Reshaping an antibody Fv against an Ig-like domain

The target is an Ig-like domain-containing protein from the beetle group Cucujiformia, and the sequence used here may be just one domain of it.

Target sequence: MEESYFDIIDIQAQAEIQGAPELYIRAGSLLRLVCTLKHSTEPPAFVFWFHEQRMINYDQGISVVESRSSSILHLQDADKSHNGNYTCSPSNAVPASINVHVLNATADLKSISS

The site spans strands and loops. On one side, the target's Phe46, Phe48, Met55 and Tyr58 offer large, mostly nonpolar side chains beside a loop running from Glu42 to Ala45. On the other, a strand carrying Ser63, Val65, Glu66 and Ser67 leads to Arg68, with His74 nearby.

The binder is an antibody Fv, with residues numbered sequentially along each chain, not by an antibody convention.

Starting heavy and light chains: VH: EVQLVESGGGLVQPGGSLRLSCAASGFTFSFYAMSWVRQAPGKGLEWVSVIDVEGYTSYADSVKGRFTISRHNSKNTLYLQMNSLRAEDTAVYYCARNQNPGGVWGQGTTVTVSS VL: DIVMTQSPSFLSASVGDRVTITCRASQGVGRGLAWYQQKPGKAPKLLIYALSYLYSGVPSRFSGSGSGTEFTLTISSLQPEDFATYYCQQRSSRYRWTFGQGTKLEIK

In silico complex, binder last:
Amino acid sequence: MEESYFDIIDIQAQAEIQGAPELYIRAGSLLRLVCTLKHSTEPPAFVFWFHEQRMINYDQGISVVESRSSSILHLQDADKSHNGNYTCSPSNAVPASINVHVLNATADLKSISS
Amino acid sequence: EVQLVESGGGLVQPGGSLRLSCAASGFTFSFYAMSWVRQAPGKGLEWVSVIDVEGYTSYADSVKGRFTISRHNSKNTLYLQMNSLRAEDTAVYYCARNQNPGGVWGQGTTVTVSS
Amino acid sequence: DIVMTQSPSFLSASVGDRVTITCRASQGVGRGLAWYQQKPGKAPKLLIYALSYLYSGVPSRFSGSGSGTEFTLTISSLQPEDFATYYCQQRSSRYRWTFGQGTKLEIK
Repeated sequence: MEESYFDIIDIQAQAEIQGAPELYIRAGSLLRLVCTLKHSTEPPAFVFWFHEQRMINYDQGISVVESRSSSILHLQDADKSHNGNYTCSPSNAVPASINVHVLNATADLKSISS
Repeated sequence: EVQLVESGGGLVQPGGSLRLSCAASGFTFSFYAMSWVRQAPGKGLEWVSVIDVEGYTSYADSVKGRFTISRHNSKNTLYLQMNSLRAEDTAVYYCARNQNPGGVWGQGTTVTVSS
Repeated sequence: DIVMTQSPSFLSASVGDRVTITCRASQGVGRGLAWYQQKPGKAPKLLIYALSYLYSGVPSRFSGSGSGTEFTLTISSLQPEDFATYYCQQRSSRYRWTFGQGTKLEIK
């Protein structure tokens, strides 16, 4: 009976996104999200990334870098359309989410009179 | 456009060596694991080898110890060094991105191992 | 290695028919299943990935389904250009993939 209870609890794989629950970035910069697994000895066969409820892995301007230890989403030139919830969903683990806030320069930095 | 173009196939004698190349373009090569898949004449597809973004490699048992996969990220090129070739290595060799969705393949290069 | 077994090995059908090809895995592969179409002299073309997602540019008459160890590719209304050999592929580990032996689809 030793360890069997803890083994059951400890084998539930879980995704983690670095910086959760909130990430703030400047408009025009790189959105980079790093998803890793806890309590898993096997890398996932794949990791799907969602923005809100839509899979984005293959969208133009997005690259996903997969390694044994992580899945890294890269999105160049982030803008306000990229605000919102992002979910990392590995094939072998419970997904994780993060809220992304893309911050524009204030209206003062753009000439309103132009 | 995303492209993979294999080269280096040819006729070689048993026991010989051959190096295949795969030139990648239209994507950031260093971001993707890459694989070789072969197809013997009239036969099905056989996965041969993979190299990931961190340089970890894996091989089918049929080629382990004889074939070496490698990559030069700055040259956008994947390689397969094939040593101690056997008649059963005769196949079309495809280069492919080893990541979902899995739709990026080259046209293949033919290797014939014959006396 | 996970052995992928396709059935049937050969299939003959008419234009307009509904066609189903089955792939069985020797152990569970989760959603790590893909389907390819290959025509003579050509590289394989991806149809379905991650069990049921349709690859870009693939006609909607193709669909994938299944779970556990048993999976199907369905062509809802066979077209003349669908004459080809079809392969399933497991991707339950990104470091040791395996393919089914293929199903050759012939038009009657």

All structures here are computed, and the effects on binding are predictions that no experiment has checked. Each candidate makes one swap in the reference, the best design so far, and is compared with it.

The first candidate carries light S92D, in CDR-L3, and the modelled interaction gets stronger. Serine and aspartate both only graze the target's Ala45, but the neighbors change. Light Arg91 gains a hydrogen bond to the backbone of Ala45 and a salt bridge to the target's Glu66. Heavy Gln99 trades its hydrogen bond to the target's Val64 backbone for packing on Tyr58, while light Tyr49 and Ala50 lose some contact with the target's phenylalanines. The aspartate may act indirectly, by settling the loop so that Arg91 reaches its partners. This candidate becomes the reference.

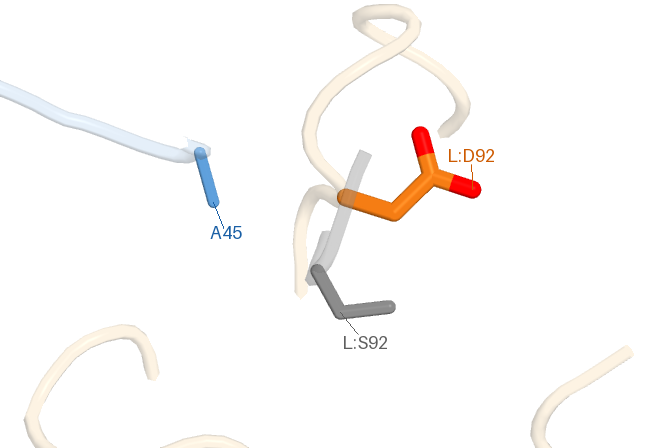
Light S92D beside the target's Ala45, with the old side chain in gray, the new one in orange and target residues in blue. Dashes in these pictures mark polar contacts in a single prediction; some don't hold up in repeat predictions, and the text doesn't count them.

With heavy N98R, in CDR-H3, the modelled interaction is about as strong as before. The asparagine skims the target's Glu66, and the arginine skims Val65 without forming a salt bridge. The pose shifts, bringing heavy Phe31 off the target's Val65 and onto its Leu30 and Arg32. Gains and losses appear to cancel, and the reference stands.

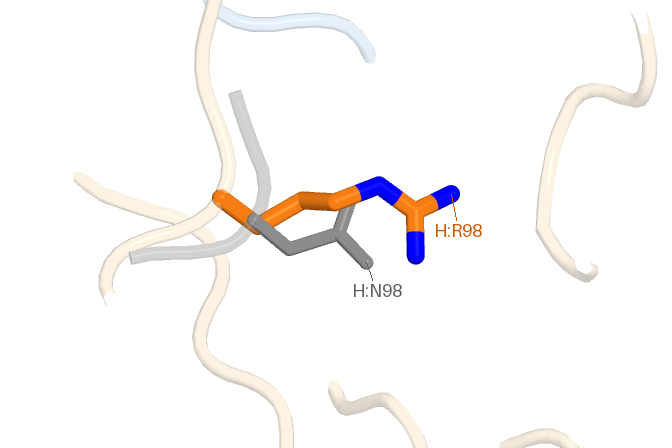
Heavy N98R, with the old binder laid onto the new pose.

Light S93N, in CDR-L3, makes the modelled interaction much weaker. The serine packs against the target's Pro43, whereas the asparagine has no steady contact. Light Arg91 loses both its hydrogen bond and its salt bridge, although light Arg94 picks up a bridge to the target's Glu66. The larger amide probably fits poorly where the two loops meet, and the swap is dropped.

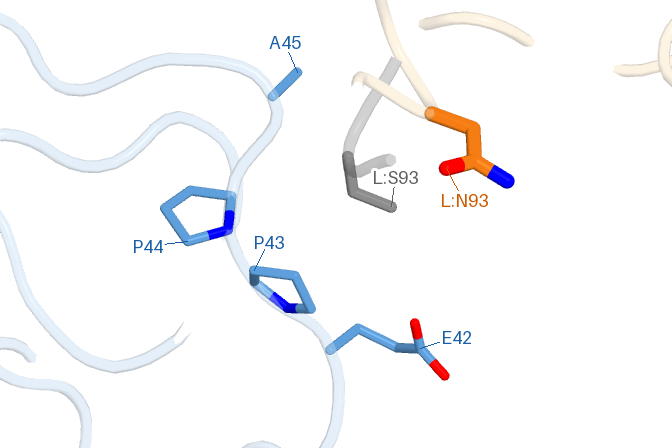
Light S93N beside the target's Glu42, Pro43, Pro44 and Ala45.

Next comes heavy G102N, in CDR-H3, and the modelled interaction weakens. Neither residue has steady contact with the target, but heavy Gln99 stops packing on the target's Tyr58. Glycine allows backbone shapes that other residues adopt less easily, so it may help position this loop. It stays.

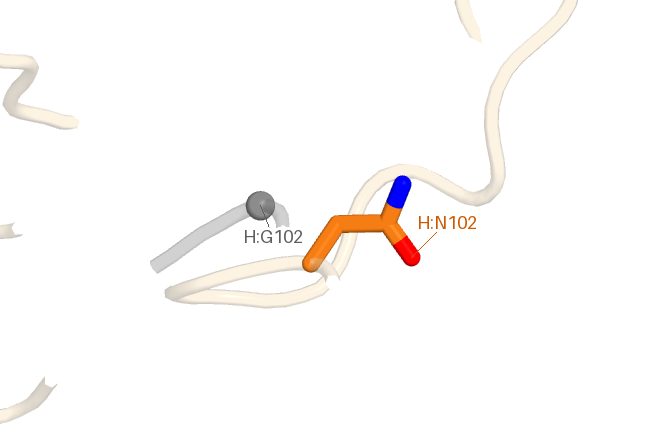
Heavy G102N in close-up.

Light R31F, in CDR-L1, gives a weaker modelled interaction. The arginine only brushes the target's Phe46 and Phe48, while the phenylalanine packs against both. Such aromatic packing would ordinarily look favorable, so the contacts do not explain the result. The reference keeps its arginine.

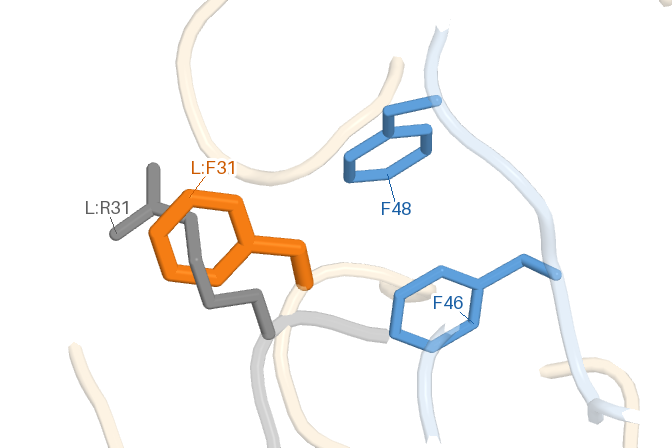
Light R31F beside the target's Phe46 and Phe48.

After heavy E54D, in CDR-H2, the modelled interaction hardly changes. Glutamate rests on the target's Ser67, and aspartate, with the same charge but one carbon fewer, just reaches it. That packing seems to matter little, and the swap is not adopted.

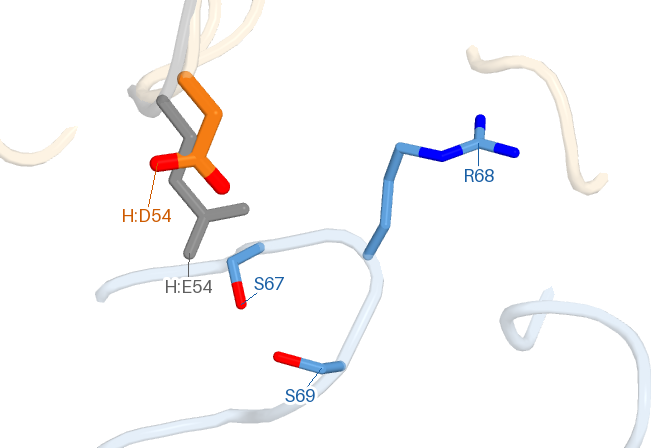
Heavy E54D beside the target's Ser67, Arg68 and Ser69.

Heavy P101A, in CDR-H3, strengthens the modelled interaction. Proline packs on the target's Tyr58, whereas alanine forms a hydrogen bond to it through the backbone. Next door, heavy Asn100 gains packing on the target's Phe48. Removing the proline ring frees a backbone NH and relaxes the chain, which plausibly lets the loop sit better against the aromatic patch. The new reference carries light S92D and heavy P101A.

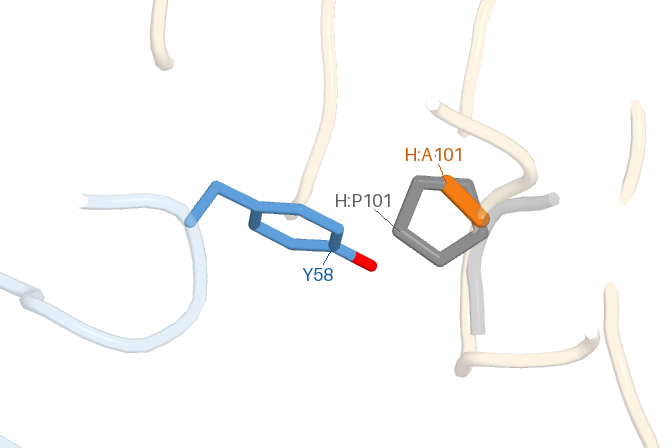
Heavy P101A beside the target's Tyr58.

Light S93N is now tried in this background, and the modelled interaction is far weaker. The serine lies lightly against the target's Pro43, Pro44 and Ala45, and the asparagine holds none of them steadily. The pose shifts, light Arg91 loses its hydrogen bond to the target's Ala45, and heavy Asn100 and light Tyr55 lose packing on the aromatic patch. A similar result in two backgrounds suggests that room is tight here, and the serine is retained.

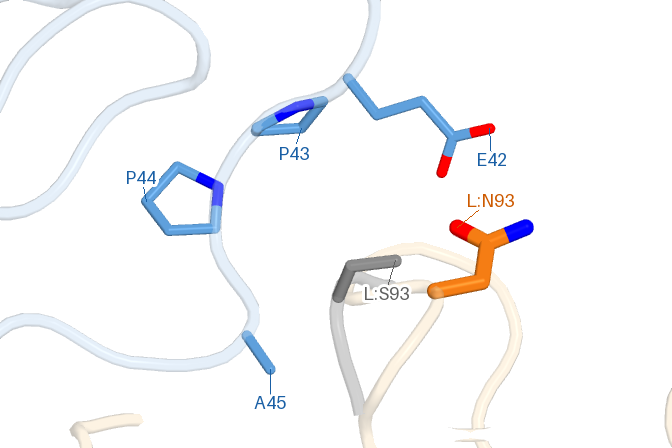
Light S93N in the Ala101 background, beside the target's Glu42, Pro43, Pro44 and Ala45.

Light V29I, in CDR-L1, leaves the modelled interaction essentially unchanged. Both branched side chains make only glancing contact with the target's Phe46, so the extra carbon finds no new surface to cover. The valine remains.

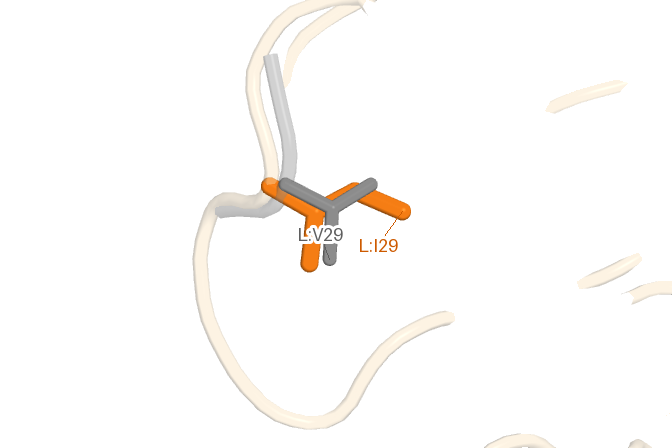
Light V29I in close-up.

For heavy D52N, in CDR-H2, the modelled interaction stays about level. Aspartate could in principle pair with the target's Arg68, but it lies only at the fringe of that residue, as does asparagine. With no salt bridge to lose, removing the charge apparently costs little. The reference is unchanged.

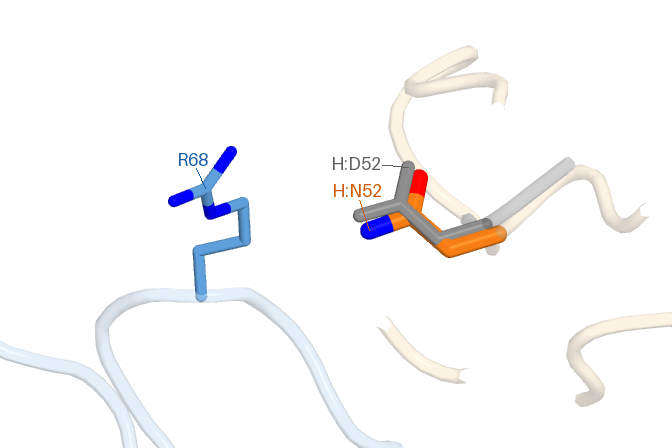
Heavy D52N beside the target's Arg68.

Heavy A101D returns to CDR-H3, and the modelled interaction weakens sharply. Alanine's backbone hydrogen bond to the target's Tyr58 gives way to a faint touch. Heavy Asn100 leaves the target's Phe48, light Tyr55 leaves Tyr58, and light Arg91 loses its salt bridge. New hydrogen bonds from heavy Glu54 and light Ser93 do not compensate. Aspartate also has a backbone NH, so that feature alone is not enough, and a charge is probably costly beside these rings. Alanine is kept.

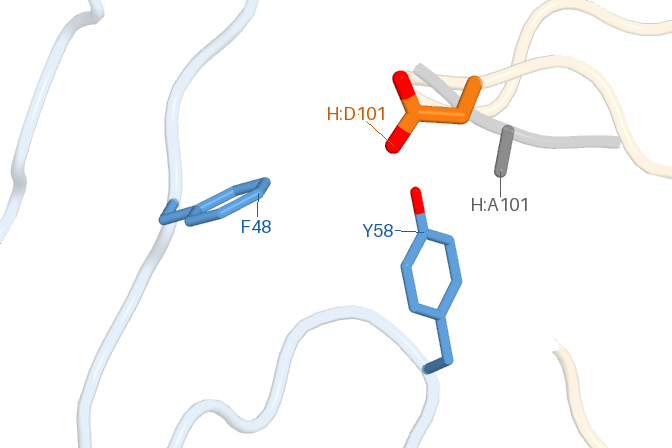
Heavy A101D beside the target's Phe48 and Tyr58.

With heavy Y32M, in CDR-H1, the modelled interaction gets weaker. Tyrosine packs on the target's Ser63 and hydrogen-bonds to it, while methionine, lacking both ring and hydroxyl, only grazes Ser63 and Val64. Heavy Phe31 also loses its packing on that serine. The tyrosine seems to secure this edge of the interface, and it stays.

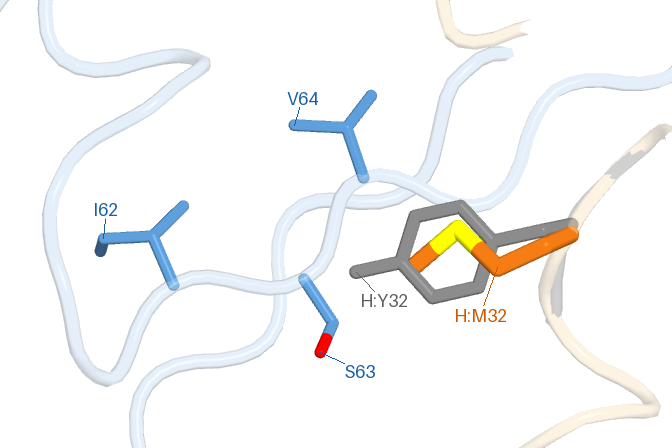
Heavy Y32M beside the target's Ile62, Ser63 and Val64.

The swap heavy N100M, in CDR-H3, yields a stronger modelled interaction. Both residues pack on the target's Phe46 and Phe48, so the likely difference is in the quality of the contact. A flexible, nonpolar methionine can mold itself to aromatic rings without the cost of burying a polar amide. Met100 joins light Asp92 and heavy Ala101 in the reference.

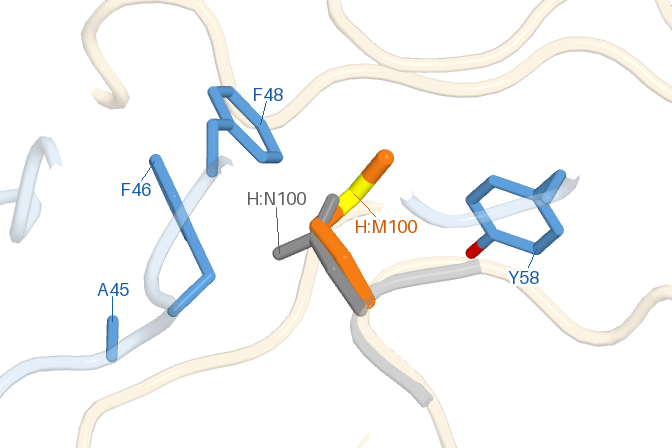
Heavy N100M beside the target's Ala45, Phe46, Phe48 and Tyr58.

Heavy Y56F, in CDR-H2, makes little difference to the modelled interaction. Either ring packs against the target's Arg68, which suggests that the hydroxyl is dispensable. The swap is not carried forward.

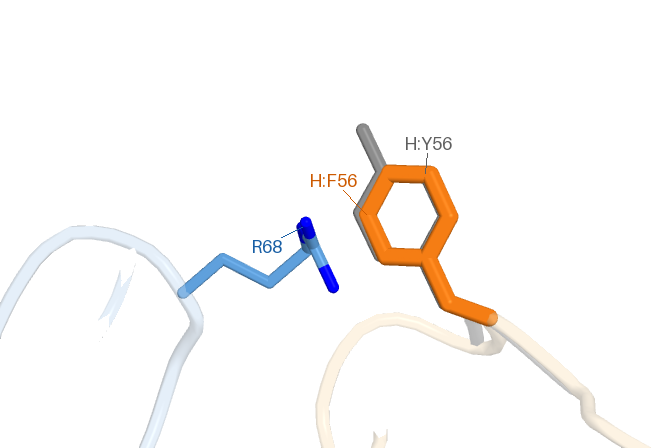
Heavy Y56F beside the target's Arg68.

With heavy F31S, in CDR-H1, the modelled interaction becomes weaker. Phenylalanine covers the target's Ser63, Val65 and His74, whereas serine merely skims Val64, Val65 and Glu66. Heavy Glu54 loses a hydrogen bond to the target's Arg68 backbone, and light Tyr95 gains one to the Ser67 backbone. Serine is probably too small to cover this strand surface, so the phenylalanine remains.

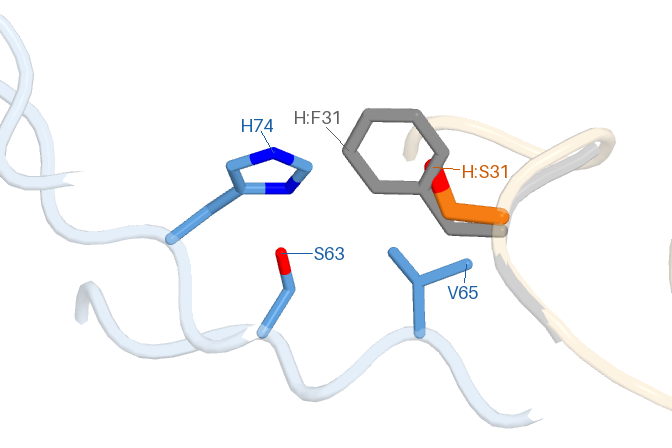
Heavy F31S beside the target's Ser63, Val65 and His74.

The best design overall combines light S92D, heavy P101A and heavy N100M. Its modelled interaction is much stronger than that of the starting Fv, and its interface is predicted with confidence.

Final heavy and light chains: VH: EVQLVESGGGLVQPGGSLRLSCAASGFTFSFYAMSWVRQAPGKGLEWVSVIDVEGYTSYADSVKGRFTISRHNSKNTLYLQMNSLRAEDTAVYYCARNQMAGGVWGQGTTVTVSS VL: DIVMTQSPSFLSASVGDRVTITCRASQGVGRGLAWYQQKPGKAPKLLIYALSYLYSGVPSRFSGSGSGTEFTLTISSLQPEDFATYYCQQRDSRYRWTFGQGTKLEIK

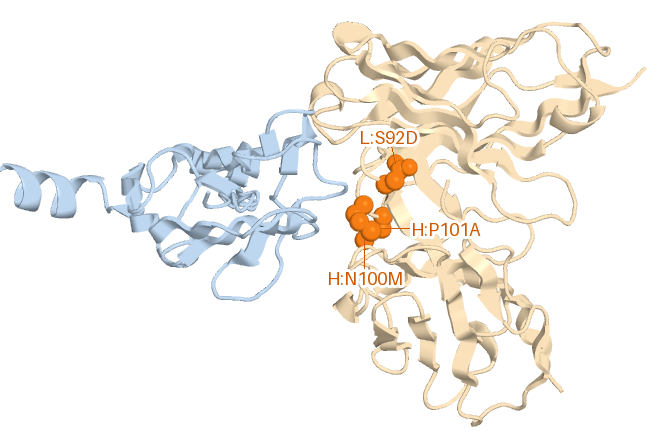
The whole final complex, with the target in pale blue, the binder in pale orange and the side chains that differ from the start as orange spheres.

The predictions favor a binder that holds both sides of this site. Against the target's Phe46, Phe48 and Tyr58, they favor a flexible nonpolar residue at heavy 100, a small uncharged one able to hydrogen-bond through its backbone at heavy 101, and glycine at heavy 102. Light Tyr49, Ala50, Tyr53 and Tyr55 extend this packing around the target's Met55 and Tyr58. Around the target's Ser63 and Val65, the preference is for aromatic rings, phenylalanine at heavy 31 and a hydrogen-bonding tyrosine at heavy 32, while either ring serves at heavy 56 against Arg68. In CDR-L3, aspartate at light 92 and a small serine at light 93 appear to support light Arg91 as it engages the target's Ala45 backbone and Glu66.

Above all, the predictions argue against asparagine at light 93 and aspartate at heavy 101. They also disfavor asparagine at heavy 102, loss of the rings at heavy 31 and 32, and phenylalanine at light 31, despite its added packing.